# Fitting a minibinder to a dihydrofolate reductase domain

The binder covers a target surface where greasy side chains from helices and strands meet a border of more polar loops. The target is a DHFR domain-containing protein from Bacteroidota, and the 73-residue binder meets it mainly through its third helix, helped by the first two and a tail. All structures and binding effects here are computed, not measured.

Target sequence: METIIYVAVSANGLILLTSEDNYQIPVELLQDCMGLAHQTGNMVIGLNTYRLFSNNANALEAFKGVEIAVLSSSCEEELEGVTVLKNIDAVREFYKAKGYSKIFVAGGAYTYQSFLKEGHADEFYINYLPILTAAGALLVSHIPADKILEIKENKVIAENIVQLHFTTK

Starting binder: MDFENMTLEELERLAAGFGMPFRDFARRVLGKPPEDMTEDELRRKLEDFVDALEIFFRAARGSADDDDDAPRR

Predicted starting complex, target first:
Amino acid sequence: METIIYVAVSANGLILLTSEDNYQIPVELLQDCMGLAHQTGNMVIGLNTYRLFSNNANALEAFKGVEIAVLSSSCEEELEGVTVLKNIDAVREFYKAKGYSKIFVAGGAYTYQSFLKEGHADEFYINYLPILTAAGALLVSHIPADKILEIKENKVIAENIVQLHFTTK
Amino acid sequence: MDFENMTLEELERLAAGFGMPFRDFARRVLGKPPEDMTEDELRRKLEDFVDALEIFFRAARGSADDDDDAPRR
């Protein structure tokens, strides 16, 4: 079971804040993300991400055919269209039992940090957005040890976004 | 994105960029086969879909506050 971190950060490496309206994601990045989500067949998000996302009925339809899990230790409700799982081990067991080989982690910041903190991140797609900001969240807050990554591929999305694809192997 | 001025071919190309053939995207994601939609309906549905993804990407960012999923300890 391998875990993919798919993230967009500022040019200085910060995840943009939901409270800021300082950058509009181009459709090409949306397309890239959705393509990989459909390729893996699944997606892991945090509870705040789900609640903001699910407030729009069309938003849930956008991920039809992608098996979504919500990582939340505090949520006791059943959530429509998704499976709530209390910790990363539960997420990994859930997708392993369904025959998935890879888990697609799509955010937000706490969810990325949780996978990294427990050492469960094997591939990274890091999209560098053409914006500098001091108002952002860390991708990595804690990790067990520094990791040396291997670059598998780089590409430009929408002429001004650099995507780096790293592996830990 | 200016959906109002996109041709049908441009709309179909945009939709196909989401990782599946346009016919499959229309049926599975937009909820109707292409033959059951007018060009205006396709334009509207695709705009709504892109708007929904933009909401998702904004929602999948970070919070200035602690994540409400983290225990307060």

Mutations are always in the binder, and each step is compared with the baseline, the best design so far.

## The third helix and its neighbours

Binder Arg61 lies against target Leu16, Leu17 and Thr18 and hydrogen-bonds to the Tyr23 backbone. Is the R61F variant predicted to bind worse than the baseline? No, it is better, and becomes the baseline. The binder shifts, and the ring settles against target Tyr6, Cys33 and Ala106, a nonpolar pocket that probably suits it better than a charged group.

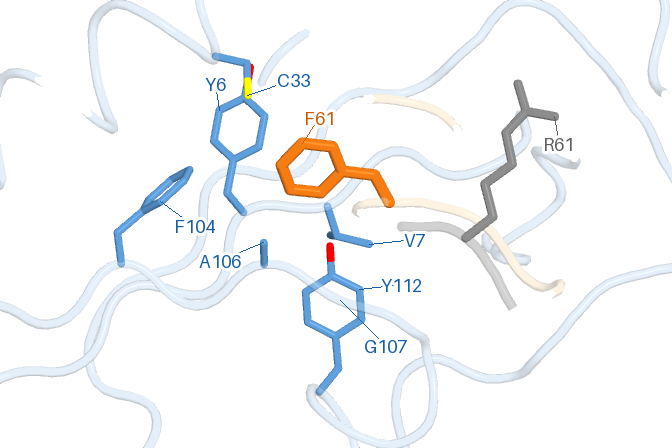
R61F with target Tyr6, Cys33 and Ala106, showing the old side chain in gray, the new in orange and target residues in blue. Each close-up shows one of several predicted models, with close polar atoms joined by dashes; a bond that most other predictions lack is treated as absent in the text.

Next come L8R, D48E and F49Y. Binder Leu8 has no lasting contact, Asp48 grazes target Asn58, and Phe49 touches Met34 and Ala62. Does the trio bring stronger predicted binding? Yes, and all three are kept. Tyr49 retains only target Ala62 and the other two gain nothing, so their contacts leave the improvement unexplained.

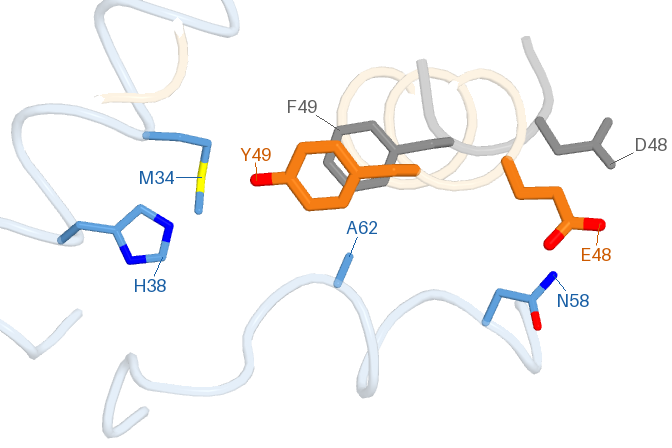
F49Y and D48E with target Met34, Asn58 and Ala62.

Binder Gly17 skims target Gln31, Ile55 rests on Phe53 and Asn56, Phe57 spans a patch including Ala8, Leu17 and Leu30, and Ala60 bonds backbone to backbone with Gly107. Do G17S, I55A, F57M and A60V raise predicted affinity? No, it falls sharply. The pose moves, Ala55 loses contact and Met57 holds only target Leu30 and Cys33. Lost packing may outweigh Ser17's new hydrogen bond to target Gln31 and Val60's added contacts.

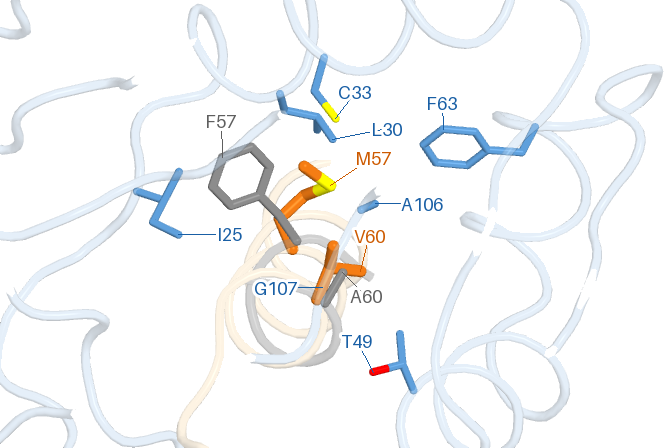
F57M and A60V with target Leu30, Cys33, Thr49 and Gly107.

G17S and I55A now join R58Q and F61A. Binder Arg58 forms a salt bridge with target Asp21 and bonds to the Thr18 and Tyr23 backbones, while Phe61 fills its pocket. Is this variant modelled as worse than the baseline? Yes, far worse. Gln58 holds nothing steadily and Ala61 leaves the pocket unfilled. Either could be costly, but neither is tested alone.

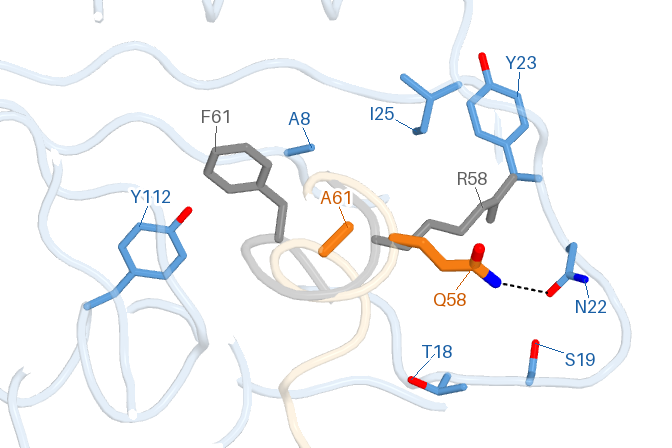
F61A and R58Q with target Ala8, Thr18, Tyr23 and Tyr112.

The next step combines L53F, F57Y, F61V and D67N. Binder Leu53 touches target Leu30, Met34 and Phe63, Asp67 touches Tyr110, and both phenylalanines sit in nonpolar surroundings. Does stronger computed binding result? No, it weakens. Phe53 of the binder adds target Cys33, but Tyr57 loses Leu17, Val61 misses Cys33 and Tyr112, and Asn67 loosens. Binder Arg58 also loses its salt bridge, so the cost may be shared.

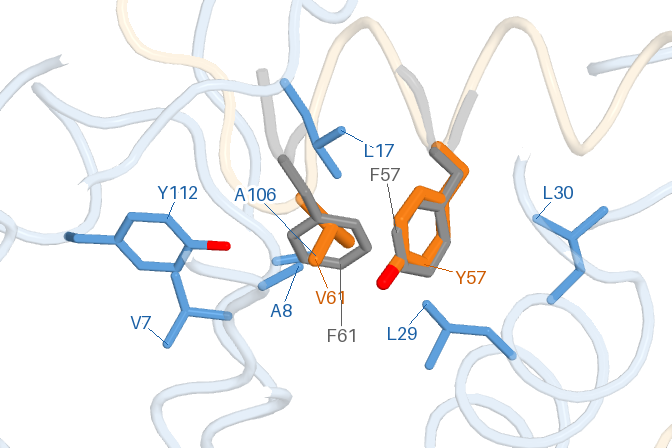
F61V and F57Y with target Val7, Ala8, Leu30 and Tyr112.

## The tail and the edges of the interface

Binder Ala16, in the first helix, has no steady partner on the target. Is A16E predicted to gain affinity? No, affinity is about unchanged, and the baseline stays. The glutamate finds no partner either, which probably explains the tolerance.

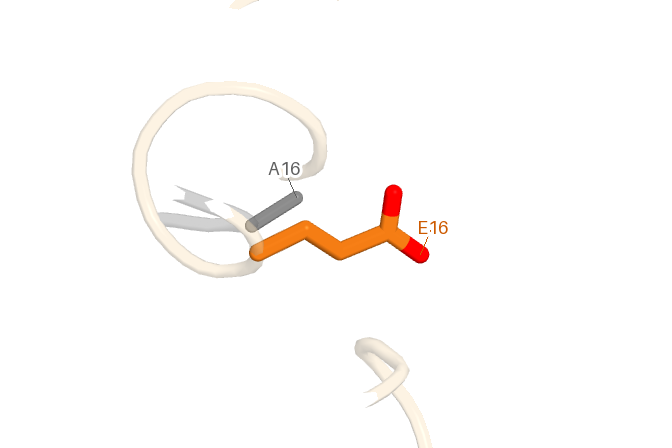
A16E, with no target residue near enough to draw.

In the tail, binder Asp69 hydrogen-bonds to target Ser73 and Ser74 and touches Ser72 and Tyr110. Is the D69Q variant expected to bind worse? No, the two are comparable. Gln69 merely brushes target Asn48, suggesting that those bonds add little, perhaps because water competes for them.

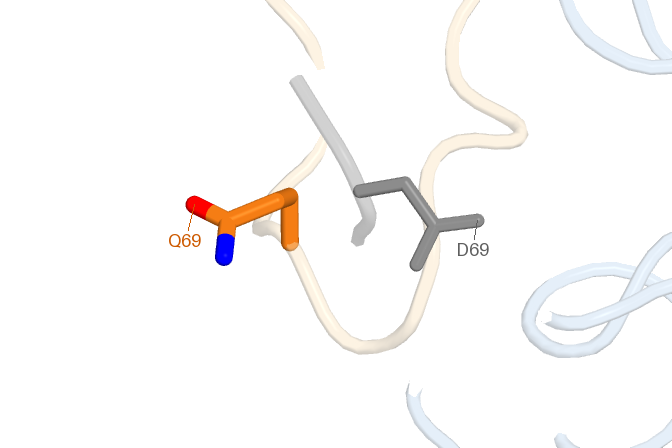
D69Q, with the old binder laid onto the new pose and no target residue near enough to draw.

G17S returns with F18Y and D66Y. Binder Phe18 lies on target Leu30, Gln31 and Met34, and Asp66 bonds to the Gly108 backbone. Does this strengthen predicted binding? No, it weakens greatly. Tyr18 trades target Leu30 and Met34 for Val27, Tyr66 moves to Asn48, and Ser17 again bonds to Gln31. G17S recurs in these large losses, though always in company.

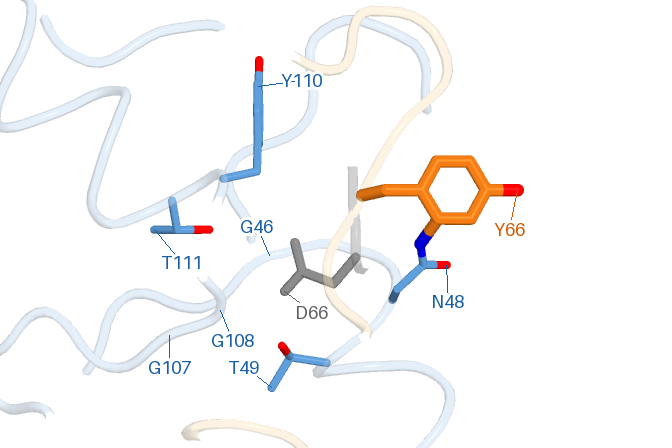
D66Y with target Asn48, Gly108 and Thr111.

Binder Glu48 and Glu54 hardly reach the target, Ala59 touches its Thr49 and Leu52, and Asp68 touches Leu47. Do E48M, E54K, A59F and D68F improve computed affinity? No, it stays about level, and none is kept. Lys54 reaches target Leu30, Phe59 lies on Thr18 and Leu52, Met48 remains marginal and Phe68 has no partner. These sites may be forgiving, or the effects may cancel.

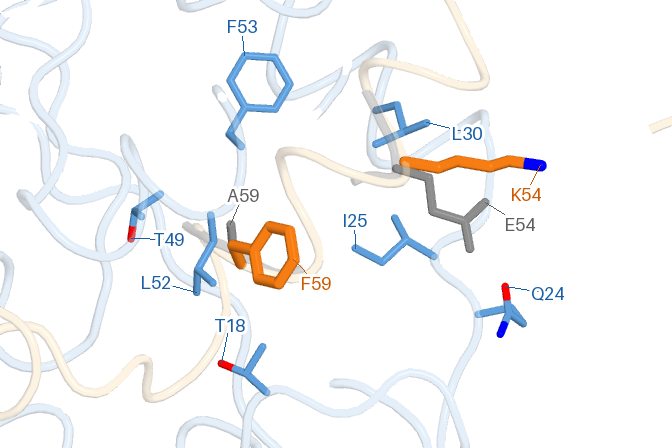
A59F and E54K with target Thr18, Leu30 and Leu52.

Binder Asp67 leans on target Tyr110. Is the D67E variant predicted to be worse than the baseline? No, they are comparable, and the baseline stands. The longer acid only brushes the ring, so this contact seems to matter little.

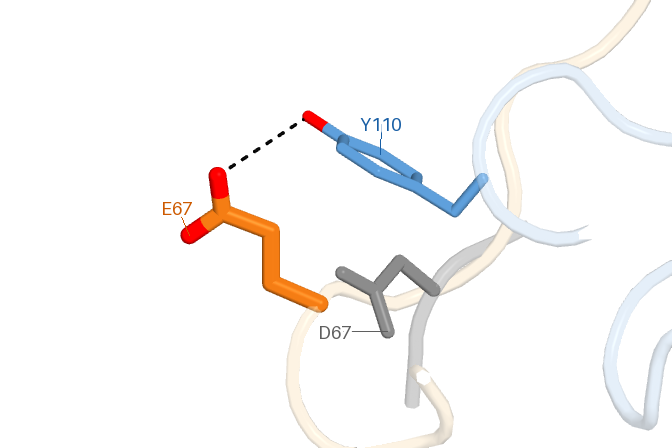
D67E with target Tyr110.

## The hydrophobic centre and its surroundings

Binder Phe56 nestles among target Met43, Ile45, Phe53 and Phe63, while Arg28, Glu48 and Glu54 make glancing contacts. Do R28W, E48D, E54N and F56Y bring stronger modelled binding? No, binding weakens. The first three stay marginal, and Tyr56 loses target Ile45. A hydroxyl in this greasy hollow is a plausible cause, though not an isolated one.

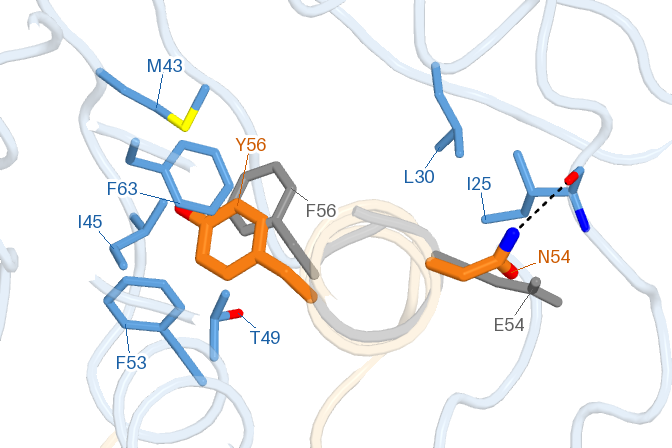
F56Y and E54N with target Leu30, Met43, Ile45, Phe53 and Phe63.

Binder Met20 touches target His38, while Phe18, Glu48 and Phe56 sit as before. Do F18I, M20R, E48D and F56L raise predicted affinity? No, they reduce it greatly. Ile18 keeps only target Gln31, Arg20 loses His38, Leu56 loses Ile45 and Asp48 still grazes Asn58. Shrinking two aromatic side chains probably leaves nonpolar surface poorly covered.

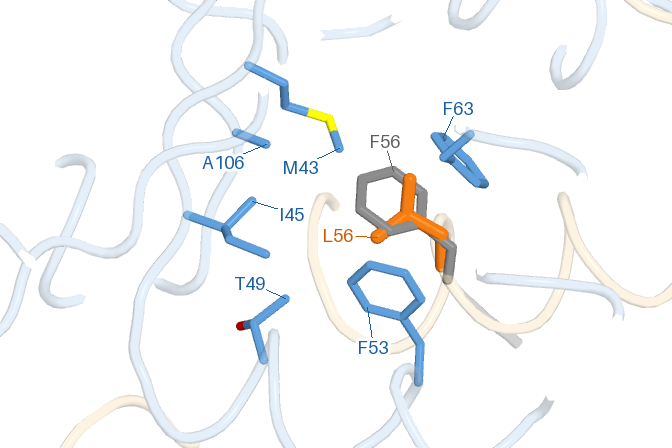
F56L with target Met43, Ile45, Phe53 and Phe63.

Another step combines Y49F, I55A, F57M and F61R. Binder Tyr49 touches target Ala62, Ile55 covers Phe53 and Asn56, and Phe57 and Phe61 fill adjoining sites. Is this variant computed to bind worse? Yes, much worse. Phe49 gains contacts, but the pose shifts, Ala55 detaches and Met57 covers less. Arg61 returns to the target loop around Leu17, reversing the first step's gain, which likely accounts for part of the loss.

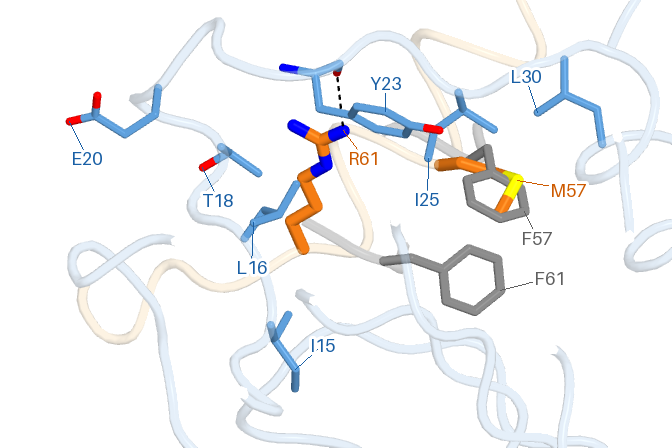
F61R and F57M with target Leu16, Thr18, Tyr23 and Leu30.

Now F57M comes with M1P, D24N and S63G. Binder Phe57 covers its broad patch, Met1 touches target Val27, Asp24 has no steady partner, and Ser63 bonds through its backbone to target Leu17. Does stronger predicted binding result? Yes, and all four enter the baseline. Met57 touches target Leu29, Leu30 and Cys33, Gly63 keeps the backbone bond, Pro1 grazes Val27 and Asn24 stays free. Binder Pro21 and Phe25 gain target His38 and Asn58, but similar contacts arose in losing steps, so the cause is unclear. Methionine at 57 is evidently acceptable here, which cautions against blaming it for earlier losses.

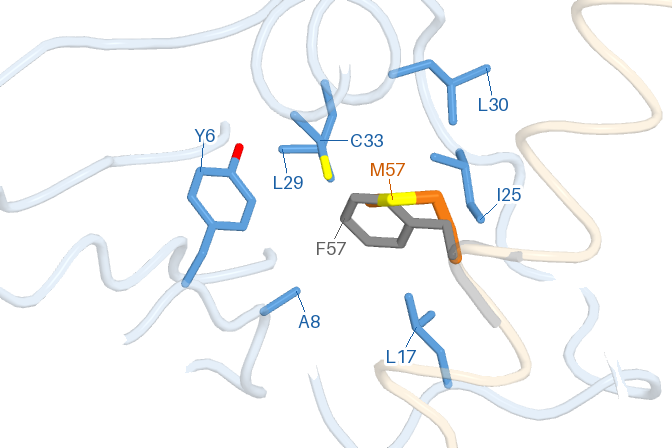
F57M with target Leu29, Leu30 and Cys33.

Binder Ala16 and Thr38 lack steady contacts, and Asp69 now only skims target Ser73 and Ser74. Do A16E, T38S and D69A improve expected affinity? No, it is about the same, and they are left out. None of the new residues engages the target, consistent with peripheral roles.

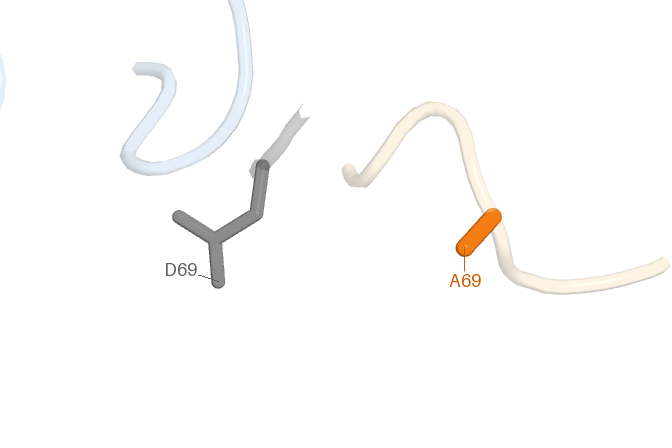
D69A, with the old binder overlaid on the new pose and no target residue near enough to draw.

## The whole interface

The best design carries M1P, L8R, D24N, D48E, F49Y, F57M, R61F and S63G. Its interface is confidently modelled, and its predicted binding is far better than the start's.

Final binder: PDFENMTREELERLAAGFGMPFRNFARRVLGKPPEDMTEDELRRKLEEYVDALEIFMRAAFGGADDDDDAPRR

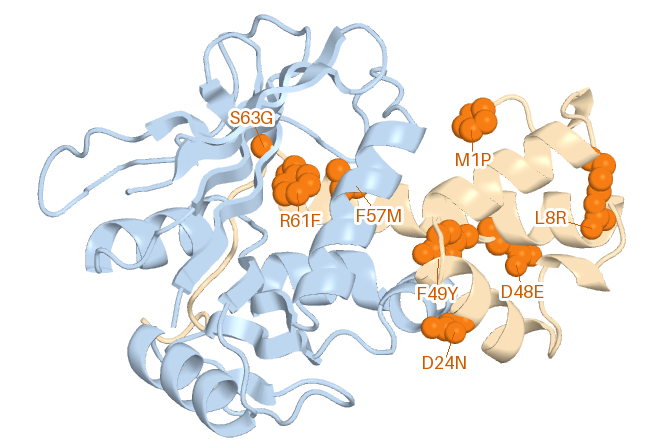
The final complex, with the target pale blue, the binder pale orange and side chains that differ from the start as orange spheres.

The predictions favor a binder whose third helix presents large nonpolar side chains. The clearest case is phenylalanine at binder position 61, finally seated against target Tyr6, Val7, Ala8, Leu17 and Tyr112. With less certainty, since they were changed only in groups, they favor Phe56 against target Met43, Phe53 and Phe63, Ile55 and Leu53 beside it, methionine or phenylalanine at 57, and Phe18 over target Leu30. Binder Arg58 supplies hydrogen bonds to the target backbone at Thr18 and Tyr23.

They disfavor arginine at binder position 61 and combinations that shrink 55, 56 or 61, add a hydroxyl at 18 or 56, or place serine at 17. Binder positions 16, 67 and 69 tolerate the changes tried but show no predicted gain from them.